User: The target is an FeS cluster biogenesis domain-containing protein from unclassified Elusimicrobiota.

Target sequence: MEIKDAAVAKLKEILAEEKKGSCLRIFMQGGCCGATVAMDIAGKPEKEDIEIAKDGLKVYVHKDAAAQLVTATLDCDKAGGIIIKGMPKDGGCGCH

Starting nanobody, numbered sequentially: EVQLVESGGGLVQAGGSLRLSCVASGIIDPNGSRAWYRQPPGNERDWVATIFRRYTFYADSVKGRFTVSRDNAKNTLYLQMNSLEPEDTATYYCWDRDNEIWGQGTLVTVSS

The two are predicted to dock like this:
Amino acid sequence: MEIKDAAVAKLKEILAEEKKGSCLRIFMQGGCCGATVAMDIAGKPEKEDIEIAKDGLKVYVHKDAAAQLVTATLDCDKAGGIIIKGMPKDGGCGCH
Amino acid sequence: EVQLVESGGGLVQAGGSLRLSCVASGIIDPNGSRAWYRQPPGNERDWVATIFRRYTFYADSVKGRFTVSRDNAKNTLYLQMNSLEPEDTATYYCWDRDNEIWGQGTLVTVSS
């Protein structure tokens, strides 16, 4: 996953206002089938998270989301919203 | 007990706009994390956008077209949907992280 410089700067700004240990998490929501990637600010990473670091920023990705994020990019729009881009197209359900 | 009630769904032509509302009843953190998800017919529920405090986060599929916001005085979360496409057809759900609750959903149908 790539993190654009604008997103690094914005996320550092957001996290500076939160309590120490807070982080961006990228995770799967919606159960085992067809779950989609979601983002939120958390007070700490989860046990199964993978750390991605850039320029002193640390982003945490749940292991189940990591495969979908290989081609993804975090960016920041002009209104200051954080956007995840470049996600692969939906591959269907693979629960077994 | 906290409940979420979505409204504002309906039928709209492609290129149109809608604003969805989600009213929270009960004790809710006005700065807590709230999100919009959507479930297209026959598909799983997809994340659309999250708001935490004043910070906003968006899925690729809606970037530049949808805006999440809230009015803490009314305990209401909004989703402004512009430049609607048939692919946006879904039941839209409000989610509150702290209480781990969903609303009942509001149907949006975008015709070509």
């Amino acid at each position: 996953m790539e993190i654009k410089d604008a997103a690094v700067a914005k996320l550092k700004e957001i996290l500076a206002e939160e309590k120490k240990g807070s982080c961006l998490r990228i995770f799967m929501q919606g159960g085992c089938c067809g779950a989609t990637v979601a983002m939120d600010i958390a007070g700490k990473p989860e046990k199964e998270d993978i750390e991605i670091a850039k320029d002193g920023l640390k982003v945490y990705v749940h292991k189940d989301a990591a495969a979908q994020l290989v081609t993804a990019t975090l960016d920041c729009d002009k209104a200051g919203g954080i956007i995840i881009k470049g996600m692969p197209k939906d591959g269907g359900c693979g629960c077994h | 007990e906290v409940q979420l009630v979505e409204s504002g769904g309906g039928l709209v032509q492609a290129g149109g706009s809608l604003r969805l509302s989600c009213v929270a009843s009960g004790i809710i953190d006005p700065n807590g994390s709230r999100a919009w998800y959507r479930q297209p017919p026959g598909n799983e529920r997809d994340w659309v956008a999250t708001i935490f405090r004043r910070y906003t986060f968006y899925a690729d599929s809606v970037k530049g077209r949808f805006t999440v916001s809230r009015d803490n005085a009314k305990n209401t979360l909004y989703l402004q949907m512009n430049s609607l496409e048939p692919e946006d057809t879904a039941t839209y759900y409000c989610w509150d992280r702290d209480n781990e609750i969903w609303g009942q959903g509001t149907l949006v149908t975008v015709s070509s």

Reply: All structures and effects on binding here are computed, not measured.

User: My colleague thinks the nanobody swap Y58W weakens binding. Is that so?

Reply: No, predicted binding is stronger, and this becomes the working design. In CDR2, W58 keeps the tyrosine's backbone hydrogen bonds to target I82 and I84 and adds packing against G81 and I83. The broader ring plausibly covers more of that nonpolar strand surface.

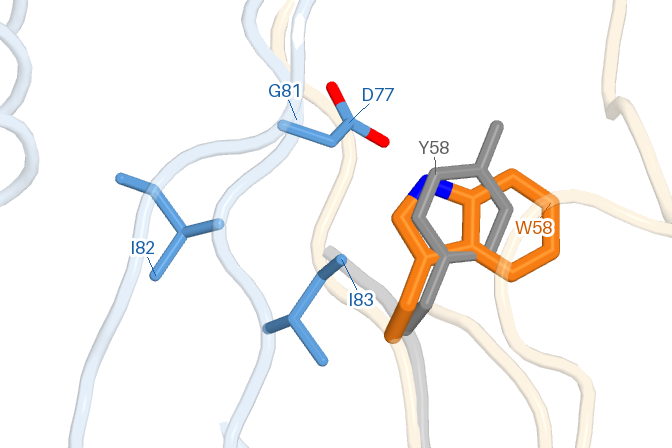
Y58W near target G81, I82 and I83, with the old side chain gray, the new one orange and target residues blue. These views use one predicted model apiece and draw its polar contacts as dashes; the description keeps to bonds found in a majority of the models.

User: Would F52I strengthen the grip?

Reply: No, the modelled grip weakens, so F52 stays. Either side chain at this CDR2 position rests against target I41, but binder R53 loses its packing on target E18, and Y55 its hydrogen bond to it. The ring may help position those neighbours.

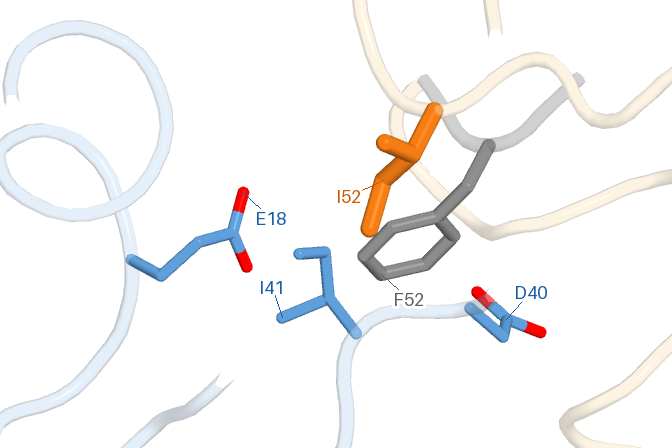
F52I near target E18, D40 and I41.

User: Up, down or flat: binding after F52A, Y55H and F57V?

Reply: Far down in the prediction, so the working design stands. These CDR2 rings cover target I14, L24, M39, I41 and I82, and Y55 hydrogen-bonds to E17 and E18. Afterwards, A52 and V57 only graze the target, H55 has no lasting contact, and the nanobody shifts. The smaller side chains probably leave that hydrophobic patch underfilled.

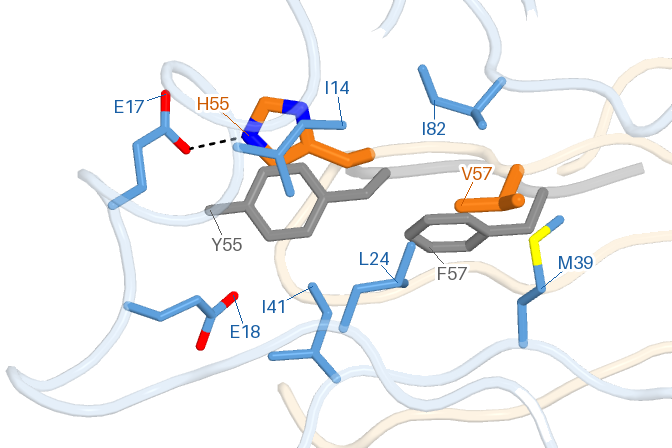
F57V and Y55H near target I14, E17, L24 and I82.

User: Characterise the effect of T50Y, F52L and R54F.

Reply: Very unfavourable for predicted binding, so none is kept. Y50 retains the hydrogen bond to target M39's backbone, and L52 lies against target D40 and I41. But F54 gives up the arginine's salt bridge with target E17, and binder W47 loses target V37 and A38 while gaining I84 and M87. Lost charge pairing and added bulk could both contribute.

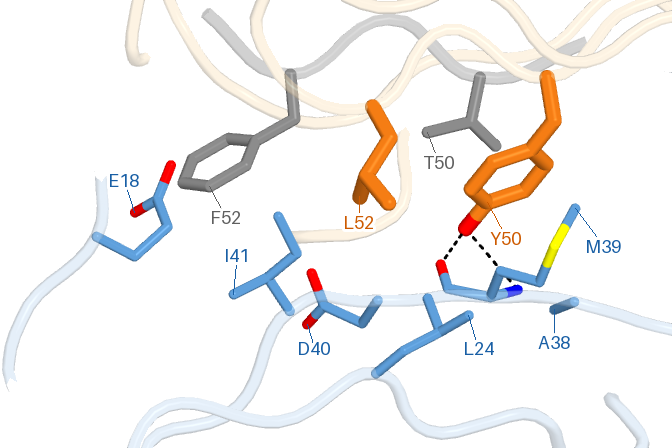
F52L and T50Y near target A38, M39, D40 and I41.

User: Is my colleague right that S33N, F57Y and W95M bind more poorly than the working design?

Reply: Yes, predicted binding is far poorer, and the swaps are dropped. No reliable binding arrangement emerges, so new contacts are unknown. In the working design, S33 in CDR1 hydrogen-bonds to target D40, W95 in CDR3 brushes Q29, and F57 sits among hydrophobic side chains, where an added hydroxyl might be unwelcome.

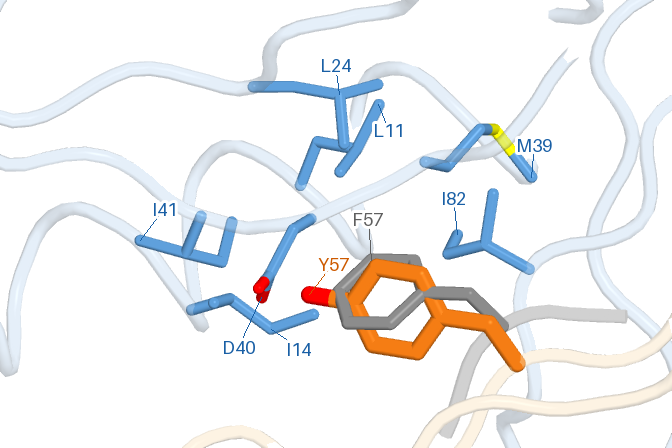
F57Y laid onto the earlier design's pose, near target L24, M39, I41 and I82.

User: Would T50L, R53Y and Y55F tighten binding?

Reply: No, it is expected to weaken greatly, with the nanobody's placement uncertain, so they are discarded. They remove polar groups that CDR2 uses: T50's hydroxyl by target M39's backbone, R53's charge by E18, and Y55's hydroxyl by E17 and E18. Greasier side chains probably serve those partners poorly.

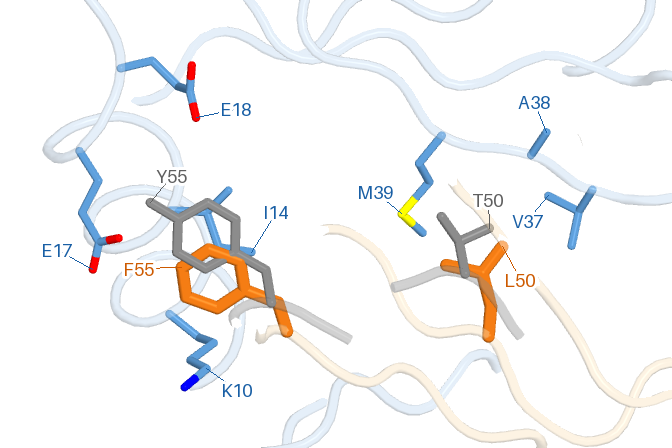
Y55F and T50L near target E17, E18 and M39.

User: Up, down or flat after S33T?

Reply: Sharply down, as computed, so serine stays. Threonine keeps the hydrogen bond to target D40 and also packs against it. However, binder T50 and R97 lose their hydrogen bonds to the backbone of target M39 and I41, and Y55 loses its bond to E18. Even an extra methyl seems to crowd this spot.

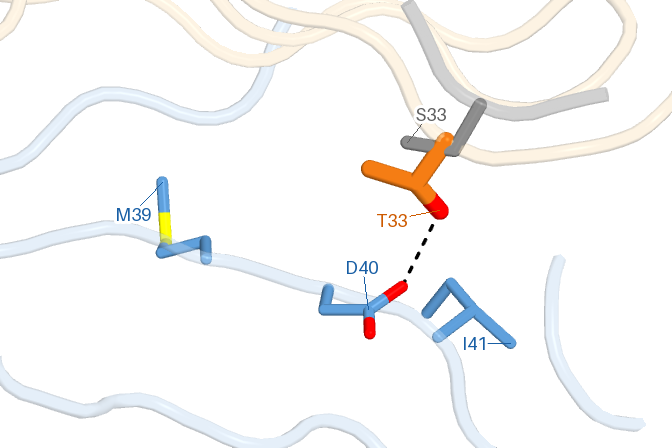
S33T near target M39, D40 and I41.

User: How would you characterise P30G, R34M and F52I together?

Reply: Favourable: predicted binding improves, and all three enter the working design. CDR1 positions 30 and 34 make no sustained target contact before or after. I52 now lies against target M39 and D40 as well as F52's partner I41, while binder S33 moves its hydrogen bond from D40 to M39's backbone. Since F52I alone fares worse, the CDR1 swaps may reshape its surroundings.

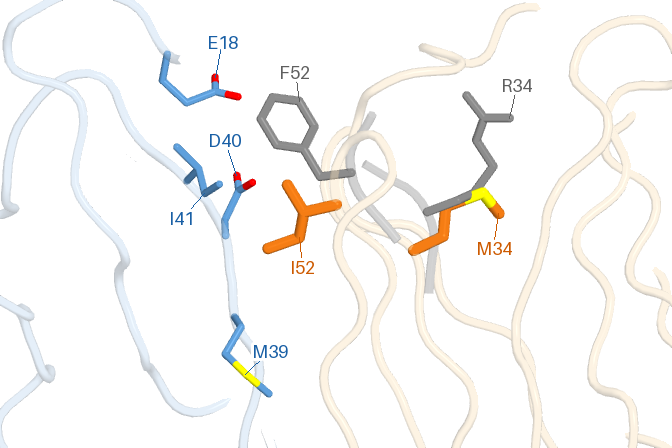
F52I and R34M near target M39, D40 and I41.

User: My colleague expects weaker binding from S33R, Y55I and W58Y. Do you agree?

Reply: Yes, it is predicted to be much weaker, and the working design holds. R33 trades the bond to target M39's backbone for a salt bridge with D40. I55 still touches target I14 and I41 but cannot hydrogen-bond to E17 and E18. Y58 preserves the backbone pairing, so positions 33 and 55 are the likelier causes.

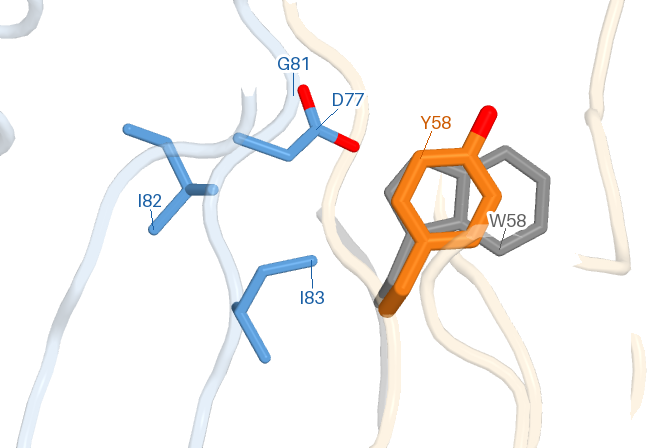
W58Y near target G81, I82 and I83.

User: Would D29I, W58Y and E100N give a firmer hold?

Reply: Yes, the modelled hold strengthens, making this the working design. Position 29 stays clear of the target, and Y58 keeps the backbone pairing while packing on target G81 and I83. In CDR3, where E100 has no stable contact, N100 rests on target Q29 and hydrogen-bonds to G30's backbone, as a neutral amide readily can. Binder framework residues Q39 and E44 also reach the target's K89–G91 stretch. No single swap can be credited.

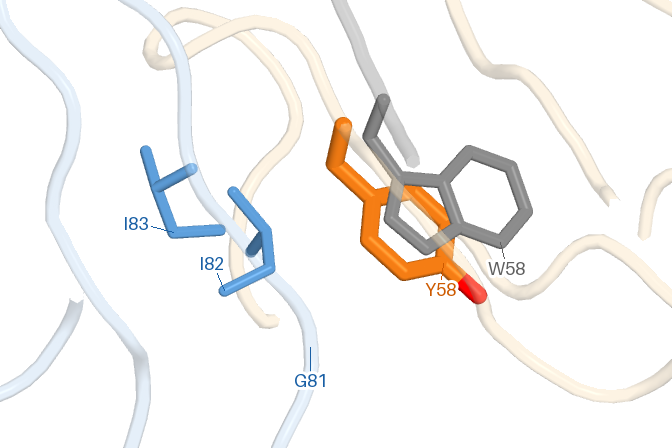
W58Y near target G81, I82 and I83.

User: Up, down or flat with I52S, Y55R and Y58R?

Reply: Far down by prediction, with no dependable fit, so they are set aside. The original side chains cover target M39, I41, I14 and I83. Serine and charged arginines are probably poor partners for such nonpolar surfaces.

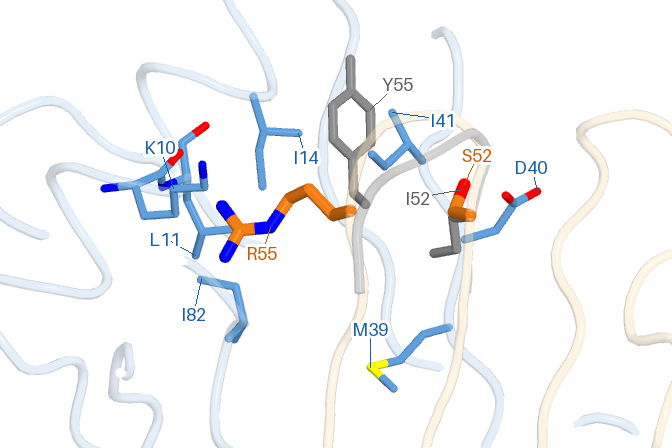
Y55R and I52S laid onto the earlier design's pose, near target I14, M39 and I41.

User: What is the effect of Y55R, F57I and W95L?

Reply: Strongly unfavourable: computed binding suffers, the complex is unresolved, and nothing carries forward. Each swap removes an interface ring, including W95, which now spans target Q29, T36 and A38. Isoleucine and leucine remain hydrophobic but may not replace those broad faces.

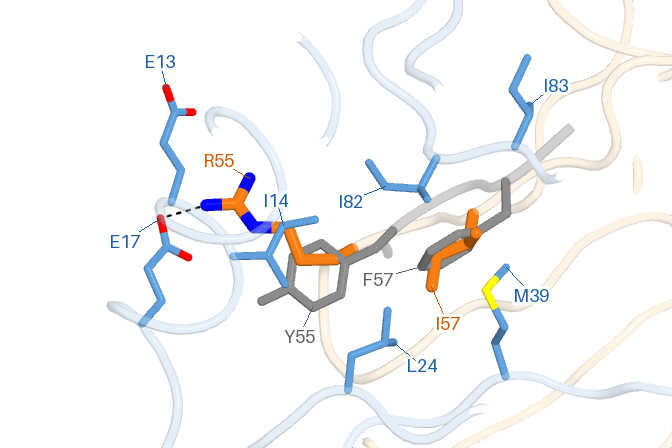
Y55R and F57I near target I14, E17, L24 and M39.

User: Do F57M, R97Y and N100T bind worse, as my colleague suspects?

Reply: Yes, far worse in the model, which gives no trustworthy placement, so the working design remains. Binder R97 lies along target F27 and A38, hydrogen-bonds to Q29 and forms a salt bridge with D40, a charge pairing tyrosine cannot supply. F57's packing and N100's bond to target G30 are also at stake, so the cause is unclear.

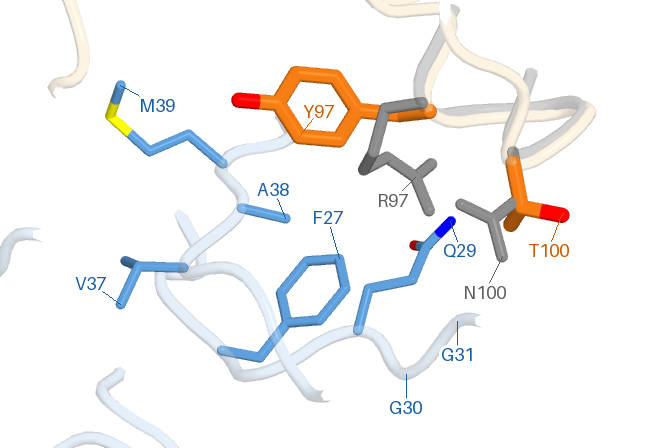
R97Y and N100T laid onto the earlier design's pose, near target F27, Q29, G30 and A38.

User: Would I52F, Y55H and F57L strengthen the grip?

Reply: No, the predicted grip is far weaker and its geometry uncertain, so they are left out. Phenylalanine at 52 appears in earlier working designs, which points tentatively to the other swaps. Histidine may not span target I14 and the glutamates as Y55 does, and leucine offers L24, M39 and I82 less surface than F57.

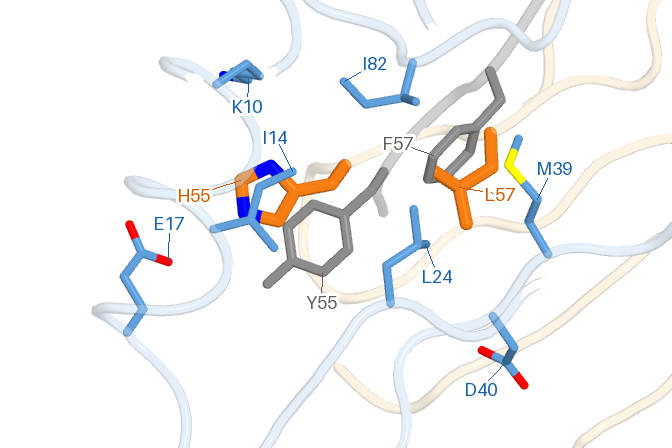
F57L and Y55H near target I14, E17, L24 and M39.

User: Up, down or flat for I52T, F57P and Y58G?

Reply: Steeply down in the prediction, without a credible complex, so none is adopted. All reduce hydrophobic coverage, around target I41, L24 and I83 respectively. Rigid proline and flexible glycine could also disturb the binder strand that pairs with target I82 and I84.

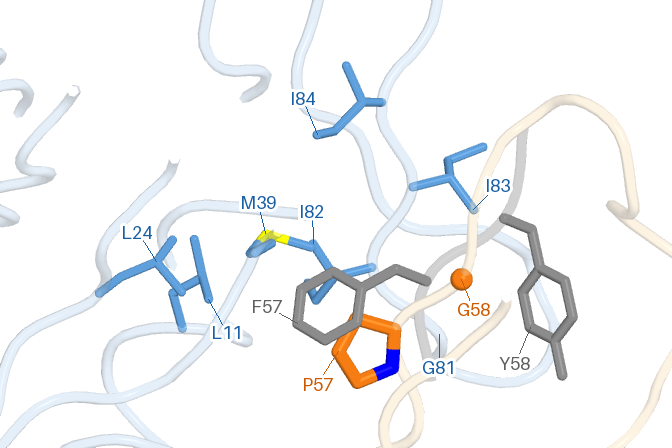
F57P and Y58G near target L24, I82, I83 and I84.

User: Characterise R53E, Y55R and N100L.

Reply: Very unfavourable for expected binding, with no settled placement, so the working design is unchanged. R53E replaces a salt bridge to target E18 with a like charge, which probably repels. The design also gives up Y55's ring against target I14 and N100's amide beside G30.

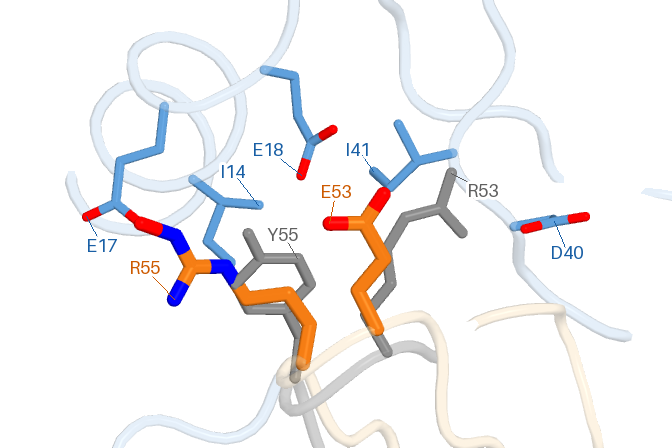
Y55R and R53E near target I14, E17 and E18.

User: My colleague thinks S33K lowers affinity. Does it?

Reply: Yes, predicted affinity falls greatly, so serine stays. Lysine replaces the hydrogen bond to target M39's backbone with a salt bridge to D40, but the nanobody shifts. Binder Q39, E44 and R45 lose contacts along target K89–G91, and binder K63 and R97 approach the target's positive K85 and R25. As with threonine, size may be the obstacle.

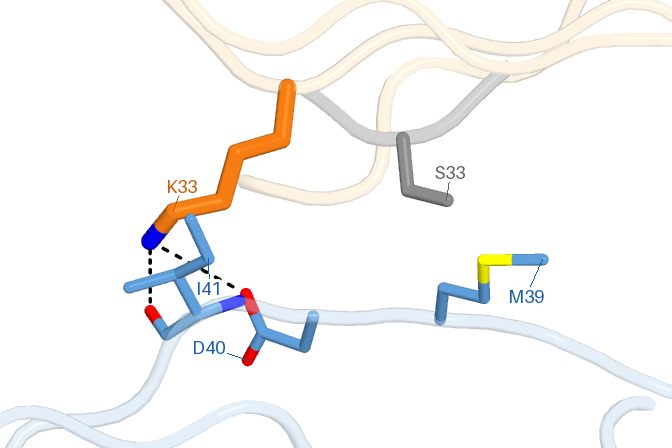
S33K near target M39, D40 and I41.

User: Which design is best overall, and what does this target want?

Reply: The best carries D29I, P30G, R34M, F52I and E100N, with position 58 back to tyrosine. It is predicted to bind far better than the start, with a confidently modelled interface.

Final sequence: EVQLVESGGGLVQAGGSLRLSCVASGIIIGNGSMAWYRQPPGNERDWVATIIRRYTFYADSVKGRFTVSRDNAKNTLYLQMNSLEPEDTATYYCWDRDNNIWGQGTLVTVSS

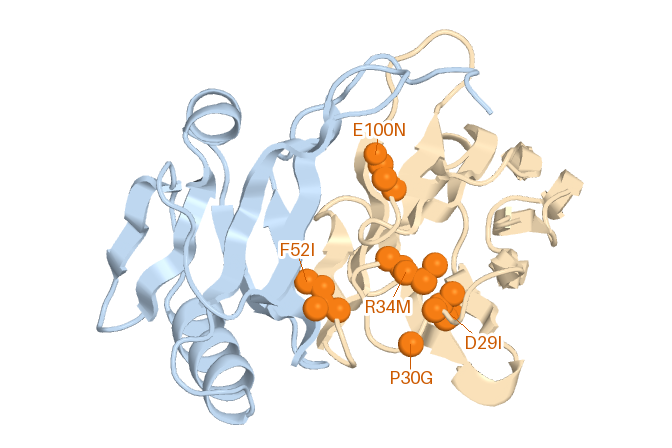
The final complex, with the target pale blue, the binder pale orange and side chains that differ from the start as orange spheres.

The predictions favour a hydrophobic centre: binder W47, I52 and F57 over target L24, M39, I41, I82 and I84. Isoleucine at 52 is favoured only alongside the CDR1 swaps. The backbone at binder 56, 58 and 60 pairs with the target's I82–I84 strand, with tyrosine or tryptophan at 58.

Around that centre, they favour binder R53 and R54 facing target E18 and E17, and Y55 offering both a ring and a hydroxyl. In CDR3, R97 pairs with target D40, while W95 and N100 meet Q29.

They disfavour anything larger than serine at 33, even when it gains a salt bridge. Designs that replace Y55 or F57, or remove the interface arginines, also fare much worse, though those swaps always come with others, leaving their individual costs uncertain.